# Editing a nanobody against a bacterial helix-turn-helix protein

The target is a bacterial helix-turn-helix domain-containing protein.

Target sequence: MAHQETGAERLLTEAEVADRLSVKRQTLQAWRARGHGPGFIKVGAAVRYSSAAVAAWLATRTVTPRVGRGGVAL

Starting nanobody, numbered sequentially along its chain: QVQLVESGGGLVQAGGSLRLSCGASGTSYIPPNMGWYRQASGKQRELVASIFINGITDYADSVKGRFTISRDNAKNTVYLQMNSLKPEDTAVYYCKAIELEGLDLSSYWGQGTQVTVSS

The two are predicted to dock like this:
């Protein structure tokens, strides 16, 4: 058994998420306005994201692993 | 593990074009997002363009309409076509790839390639 403290699950700012996803902050803003993009919460007027919500959203944007002939992943 | 190798940089006159390439070397998974950043001397590194595996793109306002990002998933390579280059585009251009392992999101960076646009 190991005590794991890695990957602190802190809330991320809009700027941090934009950097992690390689998109503009404006793009995140537009996604939120349209009901797209990673899940977020409001803390007062501030928008925050969990790292898990960002990862989950990105996973839904991944095309099904390149299924080759016969079901072999590329 | 994924290693990124950029190519295509160089010296070009204003108004010219260059095409940057970034290929993943080694056995690897297709990154869900790849992109280009640039850093001019004395400035912060900034996003230039990125492309998701499903083809969705994002561009910095300063390059929109002049630069085009594309990717070839079969070759695990991303390209940046840079047209109508300006001296202000002079910078080291870095390739970036995002890796997702379970819920852990991390990134890999290339070594960078110099682009110099003379007036």
């Amino acid at each position: 058994m190991a005590h794991q403290e890695t990957g602190a699950e802190r809330l991320l700012t809009e700027a941090e998420v934009a950097d992690r996803l390689s998109v503009k902050r404006q793009t995140l803003q537009a996604w939120r306005a349209r009901g797209h993009g990673p899940g977020f919460i409001k803390v007062g007027a501030a928008v925050r994201y969990s790292s898990a919500a960002v990862a989950a959203w990105l996973a839904t944007r991944t095309v099904t692993p390149r299924v080759g002939r016969g079901g072999v992943a590329l | 593990q994924v290693q990124l190798v950029e190519s295509g940089g160089g010296l070009v006159q204003a108004g010219g074009s260059l095409r940057l390439s970034c290929g993943a070397s080694g056995t690897s998974y297709i990154p869900p997002n790849m992109g280009w950043y640039r850093q001019a001397s004395g400035k912060q590194r900034e996003l230039v363009a990125s492309i998701f595996i499903n083809g969705i793109t994002d561009y910095a306002d300063s390059v929109k309409g002049r630069f085009t990002i594309s990717r070839d998933n079969a070759k695990n390579t991303v390209y940046l076509q840079m047209n109508s280059l300006k001296p202000e585009d002079t910078a080291v251009y870095y390739c970036k790839a995002i890796e997702l392992e379970g819920l852990d999101l991390s990134s890999y960076w290339g070594q960078g390639t110099q682009v110099t646009v003379s007036s």

All structures and binding changes described here are computed predictions, not laboratory measurements.

## 1. Binder positions 30, 54, 98 and 105

The first candidate applies p.Ile30Thr, p.Asn54Arg, p.Ile98Thr and p.Leu105Ile to the starting nanobody. Ile30 and Asn54 graze target Arg66 and Arg61, respectively, while in CDR3, Ile98 rests on target Leu21 and Leu105 on Arg20.

The set is predicted to be harmless but no improvement, so the start remains the running best. Arg54 hydrogen-bonds to the target's Thr60 backbone and lies against Pro65 and the like-charged Arg61. Ile105 shifts to target Val54, Ala55 and Leu58, while the threonines touch little. Gains and losses may cancel.

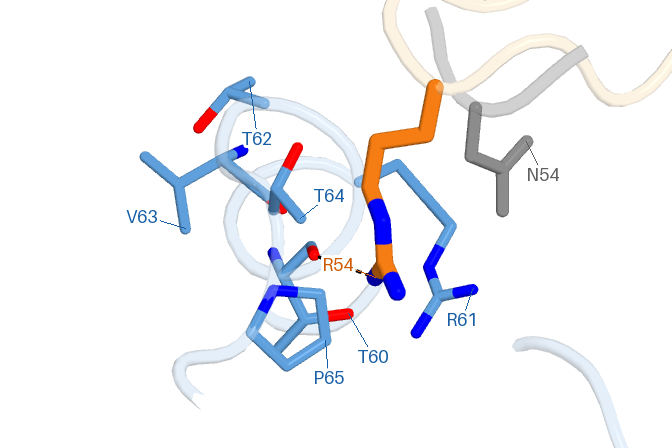
The p.Asn54Arg edit beside target Thr60, Arg61 and Pro65, with the old side chain gray, the new one orange and target residues blue. Each close-up shows one of several predicted models, with close polar atoms joined by dashes; the description keeps to bonds found in a majority of the models.

## 2. Binder positions 58 and 98

This candidate combines p.Asp58Glu and p.Ile98Asn. In CDR2, Asp58 forms a salt bridge with target Lys24, hydrogen-bonds to its backbone and to Thr27, and packs against Val23. Ile98 touches target Leu21.

The pair is predicted to impair binding severely and is dropped. Glu58 keeps the salt bridge but loses the backbone bond, suggesting that reach matters as well as charge. Asn98 exchanges its nonpolar contact for a bond to the target's Arg20 backbone, which may also contribute.

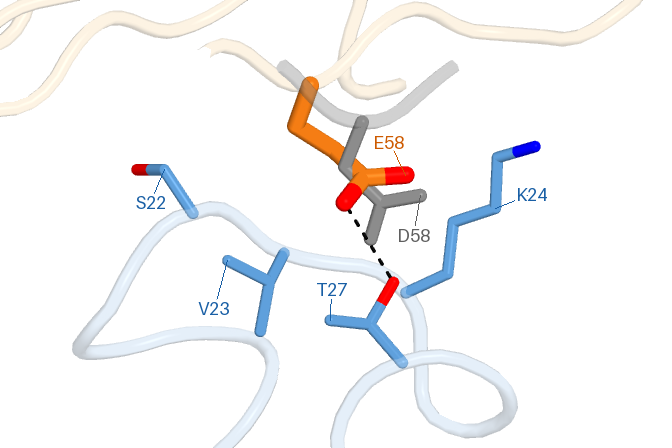
The p.Asp58Glu edit with target Val23, Lys24 and Thr27.

## 3. Binder positions 52 and 105

Here p.Phe52Tyr accompanies p.Leu105Glu. Phe52 of CDR2 sits among target Val23, Trp31, Trp57 and Leu58, and Leu105 lies against target Arg20.

The candidate comes out far behind in the prediction and is discarded. It has no reliable placement on the target, so new contacts are unknown. Either a hydroxyl in the hydrophobic patch or a charge replacing leucine could be costly.

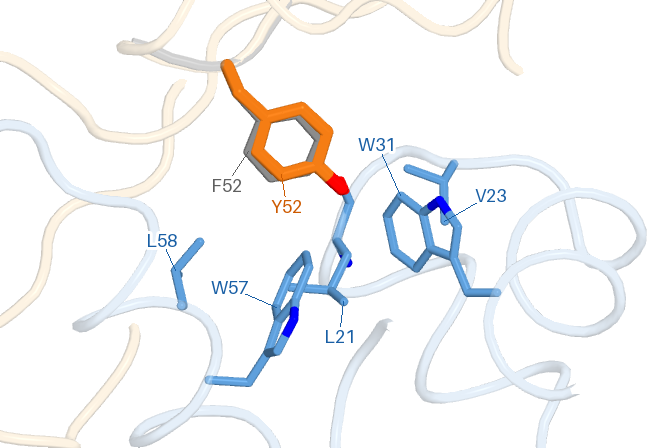
The p.Phe52Tyr variant laid onto the earlier pose, with target Val23, Trp31, Trp57 and Leu58.

## 4. Binder positions 100 and 105

The edits p.Leu100Asn and p.Leu105Ser alter two CDR3 leucines. Leu100 covers Ala55, Leu58 and Ala59 on a target helix, while Leu105 meets target Arg20.

Together they are expected to hurt greatly, and neither is kept. The binding arrangement becomes uncertain, plausibly because small polar side chains cover a nonpolar helix face poorly.

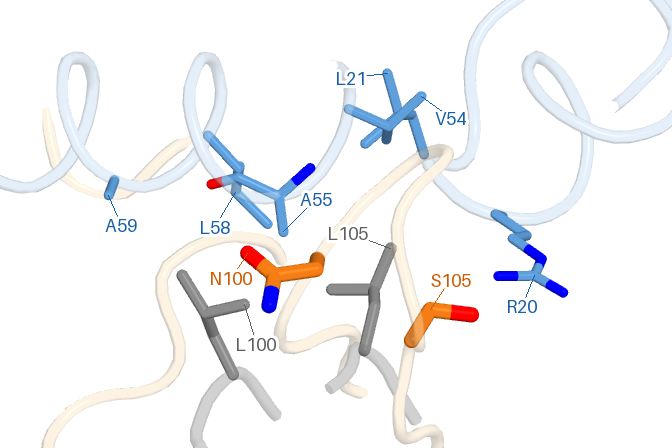
The p.Leu100Asn and p.Leu105Ser variant laid onto the earlier pose, with target Arg20, Ala55, Leu58 and Ala59.

## 5. Binder positions 32 and 58

Next come p.Pro32Ala and p.Asp58Asn. Pro32 of CDR1 touches target Leu58, and binder Asp58 engages target Val23, Lys24 and Thr27.

The combination is predicted to be harmful, leaving the running best unchanged. Ala32 still reaches target Leu58. Asn58 preserves both hydrogen bonds but cannot form the salt bridge to target Lys24, making the missing charge the likelier cause.

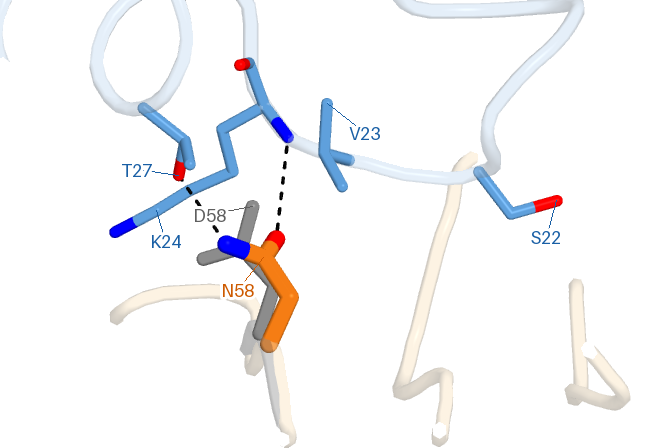
The p.Asp58Asn edit near target Val23, Lys24 and Thr27.

## 6. Binder positions 29 and 58

This candidate carries p.Tyr29Val and p.Asp58Pro. Tyr29 of CDR1 leans on target Arg66, while Asp58 bonds to target Lys24 and Thr27.

The prediction puts it far behind, with no dependable pose, and it is set aside. Proline offers neither charge nor side-chain hydrogen bonds and may distort the binder's backbone, although the valine's share is unknown.

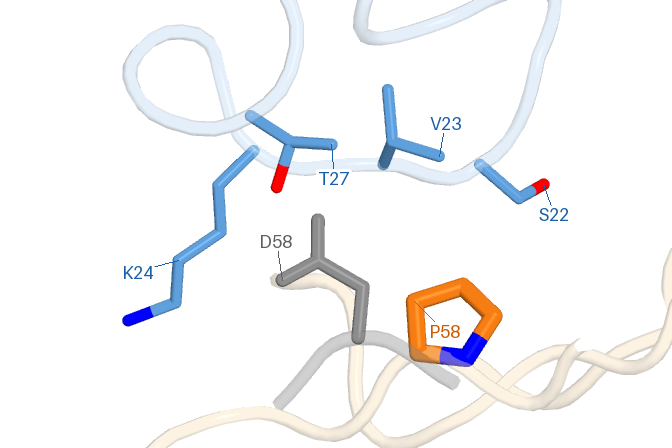
The p.Asp58Pro edit alongside target Ser22, Val23, Lys24 and Thr27.

## 7. Binder positions 53, 58, 98 and 105

The edits are p.Ile53Tyr, p.Asp58Thr, p.Ile98Phe and p.Leu105Ile. Ile53 contacts target Arg61 and Val63, and Asp58 pairs with target Lys24. Ile98 and Leu105 meet target Leu21 and Arg20, respectively.

All four are dropped, as the set is predicted to be very harmful. No trustworthy complex emerges. Removing the aspartate's charge is again a plausible cause, but the two new rings could also crowd the interface.

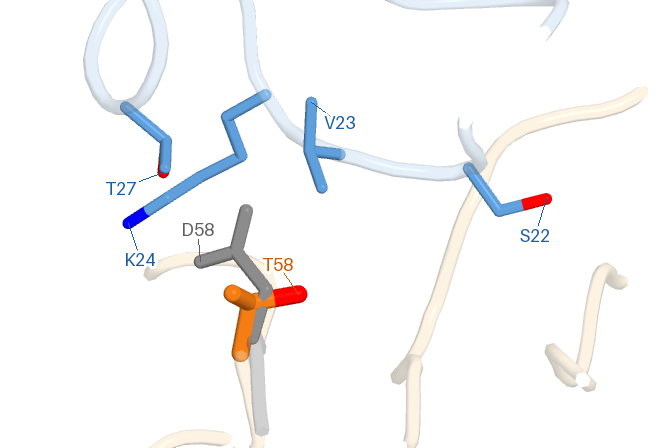
The p.Asp58Thr variant laid onto the earlier pose, with target Val23, Lys24 and Thr27.

## 8. Binder positions 33 and 54

Here p.Asn33Ile joins p.Asn54Arg. Asn33 of CDR1 only brushes target Leu21 and Ser22, and Asn54 of CDR2 scarcely reaches target Arg61.

The pair is predicted to improve binding and becomes the running best. Ile33 packs against target Leu21 and Leu58, while Arg54 lies along target Arg61 and Pro65 and bonds to the Val63 backbone. Binder Leu105 moves toward target Ala55 and Leu58, and Ile98 leaves target Leu21. Placing a hydrophobic residue between two leucines probably helps, though neither edit is tested alone.

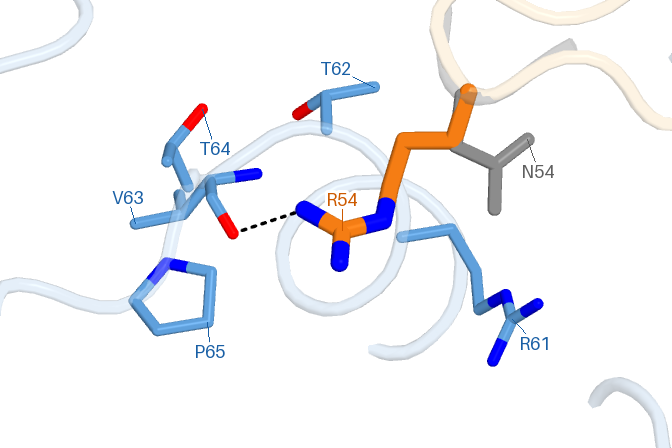
The p.Asn54Arg edit with target Arg61, Val63 and Pro65.

## 9. Binder positions 30 and 98

This candidate adds p.Ile30Val and p.Ile98Thr. Ile30 now has no persistent target contact, and Ile98 merely skims target Arg20 and Ser22.

It comes out ahead in the prediction, so both edits enter the running best. Val30 and Thr98 touch the target as little as their predecessors, and the contacts do not explain the gain.

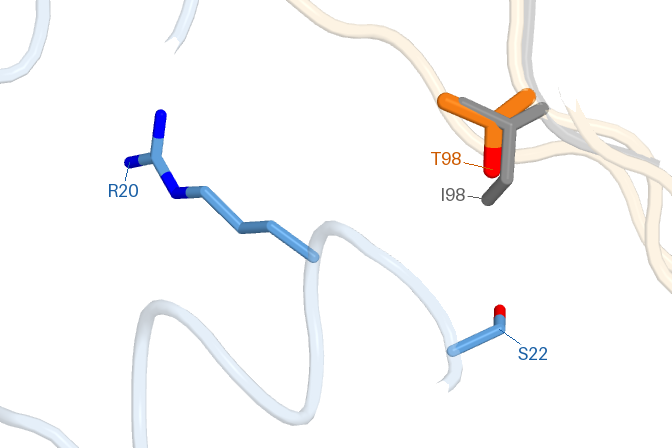
The p.Ile98Thr edit beside target Arg20 and Ser22.

## 10. Binder positions 29, 50, 101 and 105

The candidate combines p.Tyr29Leu, p.Ser50Leu, p.Glu101Asp and p.Leu105Ile. Tyr29 now rests on target Pro65, and Ser50 of CDR2 hydrogen-bonds to the target's Ser22 backbone. Glu101 has no lasting contact, while Leu105 touches target Arg20, Ala55 and Leu58.

These edits are expected to hurt substantially and are not retained. The pose is unresolved. Leu50 is a reasonable suspect, since it removes a hydroxyl and adds bulk at a close polar contact.

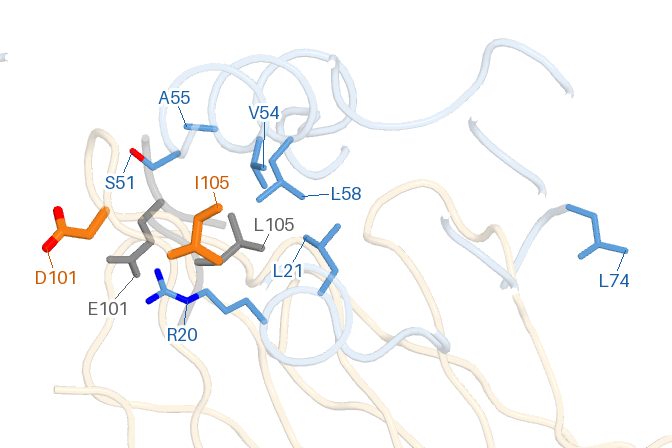
The p.Leu105Ile and p.Glu101Asp edits, with target Arg20, Ala55 and Leu58.

## 11. Binder positions 33 and 98

Here p.Ile33Leu is paired with the reversion p.Thr98Ile. Ile33 spans target Leu21 and Leu58, whereas Thr98 grazes target Arg20 and Ser22.

The prediction leaves this candidate far behind the running best, which stands. Leu33 keeps target Leu21 but loses Leu58, and Ile98 makes only glancing contacts. Side-chain branching may matter at position 33, although undoing Thr98 could share the cost.

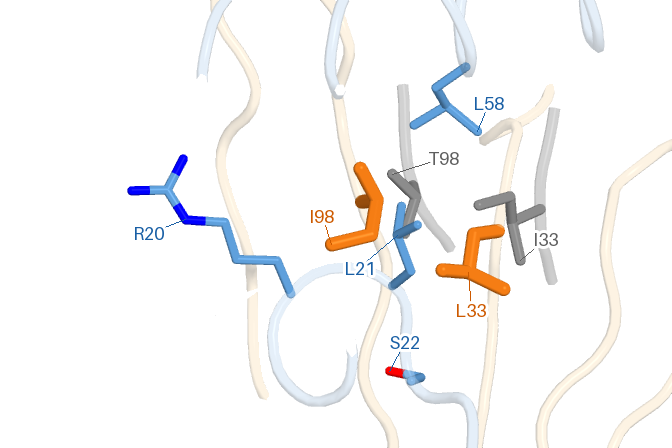
The p.Ile33Leu and p.Thr98Ile edits near target Arg20, Leu21, Ser22 and Leu58.

## 12. Binder positions 52 and 54

The edits p.Phe52Leu and p.Arg54Phe both fall in CDR2. Phe52 contacts target Val23, Trp57 and Leu58. Arg54 lies on target Arg61 and bonds to the Thr60 backbone.

The pair is predicted to impair binding sharply and is discarded. Leu52 only skims the hydrophobic patch, probably underfilling it. Phe54 meets target Trp57 and Arg61 but cannot supply the hydrogen bond, and binder Leu105 loses target Ala55 and Leu58.

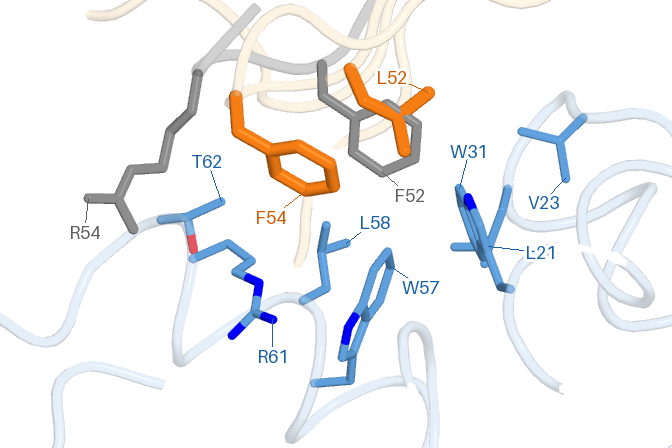
The p.Phe52Leu and p.Arg54Phe edits with target Val23, Trp57, Leu58 and Arg61.

## 13. Binder positions 29, 32, 101 and 103

This candidate introduces p.Tyr29Ser, p.Pro32Ala, p.Glu101Arg and p.Leu103Thr. Tyr29 touches target Pro65, Pro32 touches target Leu58 and Thr62, and Leu103 touches target Ala55. Glu101 has no steady partner.

The set is predicted to be helpful, and all four edits join the running best. Ala32 retains target Leu58, Thr103 just brushes Ala55, and Ser29 and Arg101 make no lasting contact. These sparser contacts do not account for the gain. Ala32's presence here does strengthen the suspicion that Asn58 burdens candidate 5.

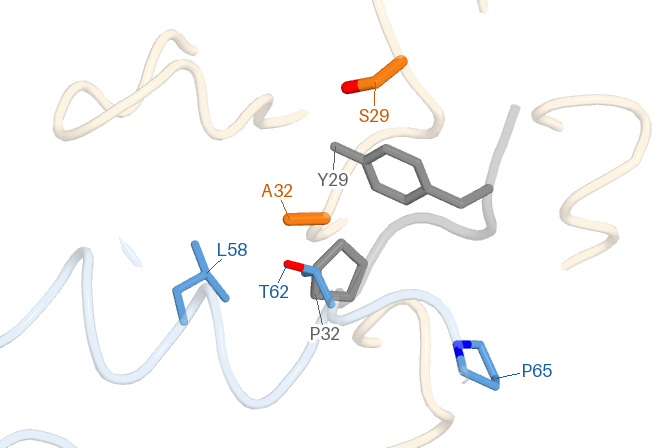
The p.Pro32Ala and p.Tyr29Ser edits beside target Leu58, Thr62 and Pro65.

## 14. Binder positions 52, 59, 102 and 105

Next are p.Phe52Met, p.Tyr59Asn, p.Gly102Leu and p.Leu105Ile. Phe52 meets target Val23, Trp57 and Leu58, and the Tyr59 backbone bonds to target Lys24. Gly102 has no stable contact, while Leu105 covers target Ala55 and Leu58.

The candidate is expected to hurt binding and goes no further. Asn59 keeps the backbone bond and Leu102 finds no partner. Met52 retains only target Trp57 and Ile105 only Ala55. Thinner hydrophobic packing is the likely cause, particularly at position 52, since candidate 1 tolerates Ile105.

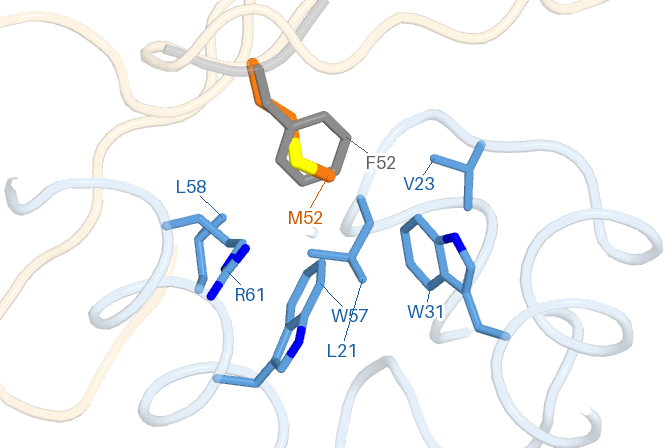
The p.Phe52Met edit among target Val23, Trp57 and Leu58.

## 15. Binder positions 33, 52, 56 and 105

The edits are p.Ile33Gln, p.Phe52Leu, p.Ile56Met and p.Leu105Trp. Ile33, Phe52 and Leu105 all contact target Leu58, among other nonpolar residues, while Ile56 of CDR2 grazes target Trp31 and Arg61.

Predicted to be highly harmful, the set is rejected. It yields no credible pose, perhaps because three side chains around one target leucine change together in polarity or size.

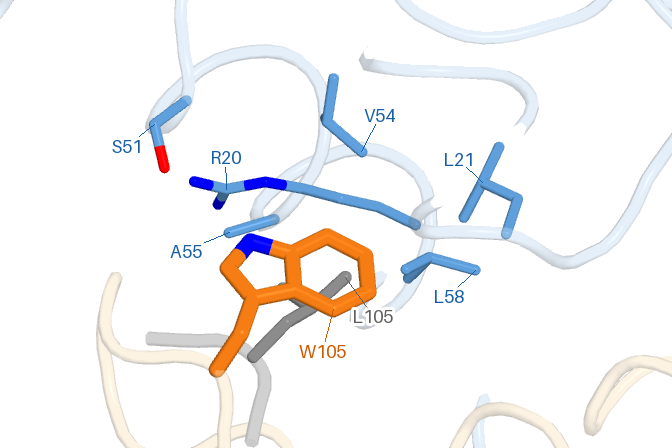
The p.Leu105Trp edit with target Arg20, Val54, Ala55 and Leu58.

## 16. Binder positions 33 and 56

This candidate carries p.Ile33Gln and p.Ile56Gln. Ile33 bridges target Leu21 and Leu58, whereas Ile56 lightly touches target Trp31 and Arg61.

It falls far behind in the prediction, without a settled pose, and neither edit survives. Phe52 and Leu105 are intact this time, which points toward polar Gln33 fitting poorly between leucines. An effect of Gln56 cannot be excluded.

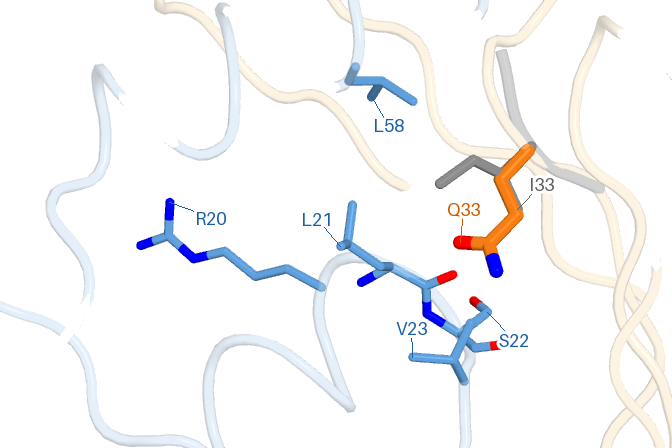
The p.Ile33Gln variant laid onto the earlier pose, with target Leu21 and Leu58.

## 17. Binder positions 100 and 105

Here p.Leu100Pro accompanies p.Leu105Phe. Both original leucines lie on target Ala55 and Leu58, and Leu100 also reaches Ala59.

The pair is predicted to impair binding, so the running best is retained. Phe105 adds contacts with target Arg20 and Val54, and binder Thr103 gains a backbone bond to target Ser51, but Pro100 loses Ala55. Proline may constrain CDR3 unfavorably, or the ring may fit poorly despite touching more residues.

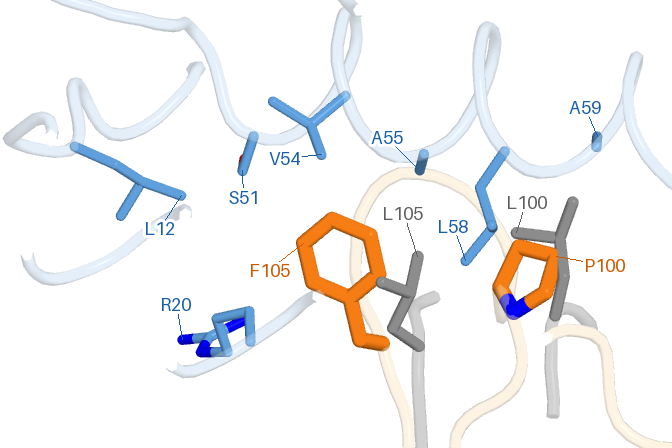
The p.Leu105Phe and p.Leu100Pro edits near target Arg20, Val54, Ala55, Leu58 and Ala59.

## 18. Binder positions 33, 52, 53 and 98

The candidate combines p.Ile33Phe, p.Phe52Tyr, p.Ile53Tyr and p.Thr98Tyr. Ile33 and Phe52 occupy the patch around target Leu58, Ile53 now rests on target Thr62, and Thr98 brushes target Arg20.

The edits are expected to hurt badly and are abandoned. No convincing arrangement is found. All four enlarge a side chain, so crowding is plausible, but no single culprit can be identified.

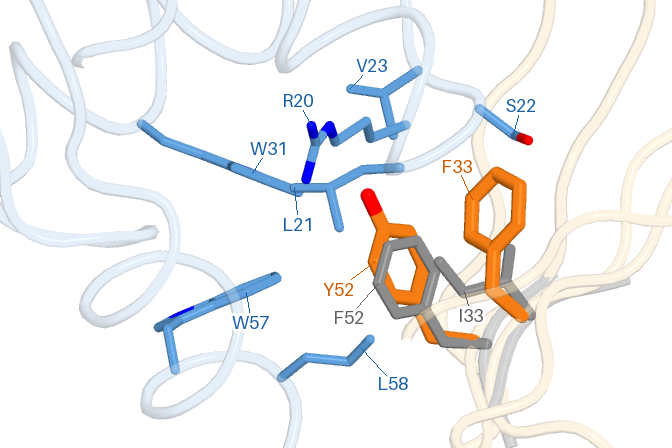
The p.Phe52Tyr and p.Ile33Phe variant laid onto the earlier pose, with target Leu21, Val23, Trp57 and Leu58.

## 19. Binder positions 52, 53, 58 and 59

The edits p.Phe52Trp, p.Ile53Leu, p.Asp58Pro and p.Tyr59Leu all lie in CDR2. Phe52 fills the hydrophobic patch, Ile53 touches target Thr62, and Asp58 and Tyr59 both bond to target Lys24.

This candidate comes out far behind in the prediction and is dropped. Trp52 touches more of the patch and bonds to the target's Leu21 backbone, while Leu53 keeps Thr62. However, Pro58 and Leu59 both release target Lys24. Binder Lys96 gains a salt bridge to target Asp19 but loses its bond to Ser22. The broken polar network probably outweighs any benefit of the larger ring.

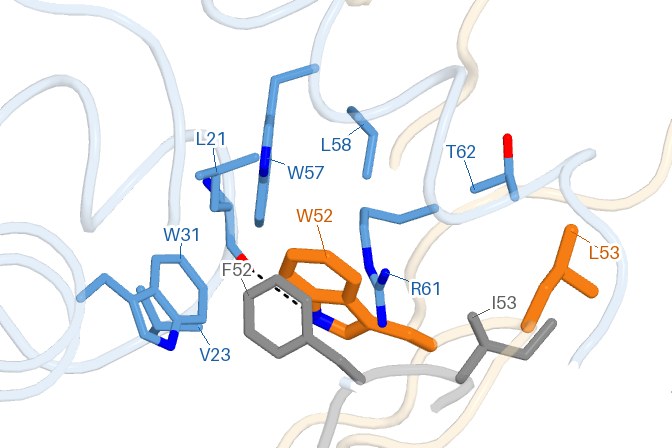
The p.Phe52Trp and p.Ile53Leu edits with target Leu21, Trp31, Trp57, Leu58 and Thr62.

## The resulting design and what the target favors

The overall best is candidate 13, which carries p.Tyr29Ser, p.Ile30Val, p.Pro32Ala, p.Asn33Ile, p.Asn54Arg, p.Ile98Thr, p.Glu101Arg and p.Leu103Thr. It comes out far ahead of the start in the prediction, with a confidently modelled interface.

Final sequence: QVQLVESGGGLVQAGGSLRLSCGASGTSSVPAIMGWYRQASGKQRELVASIFIRGITDYADSVKGRFTISRDNAKNTVYLQMNSLKPEDTAVYYCKATELRGTDLSSYWGQGTQVTVSS

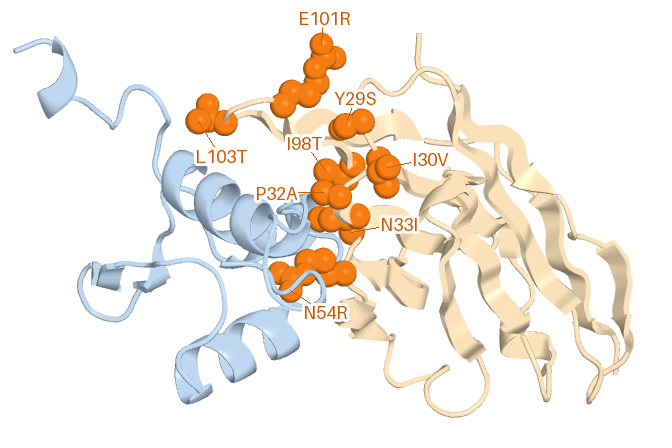
The whole final complex, with the target pale blue, the binder pale orange and side chains that differ from the start shown as orange spheres.

The predictions favor well-fitted hydrophobic side chains around target Leu58. Binder Ile33 links it to target Leu21, Phe52 links it to Val23 and Trp57, and Leu100 and Leu105 cover the helix face at Ala55, with Ala32 alongside. Every candidate replacing Phe52, Leu100 or the acquired Ile33 falls behind, though always with other edits present. Position 105 tolerates isoleucine in one setting.

They also favor a precise polar match to the target loop from Ser22 to Lys24. Binder Asp58 supplies both negative charge and short reach, supported at target Lys24 by framework Asp61 and the Tyr59 backbone. Binder Tyr37, Ser50 and Lys96 hydrogen-bond to target Ser22, with Leu47 packed beside it. At the target helix's end, binder Arg54 reaches the Thr60 backbone despite the nearby positive Arg61, and Ile53 rests on Thr62.

On this evidence, a design should avoid replacing Asp58, putting bulk at Ser50, introducing polar residues into the hydrophobic cluster, or enlarging side chains merely to add contacts. Peripheral binder positions 29, 30, 98, 101 and 103 offer more freedom, although the contacts do not explain the predicted gains that accompany edits there.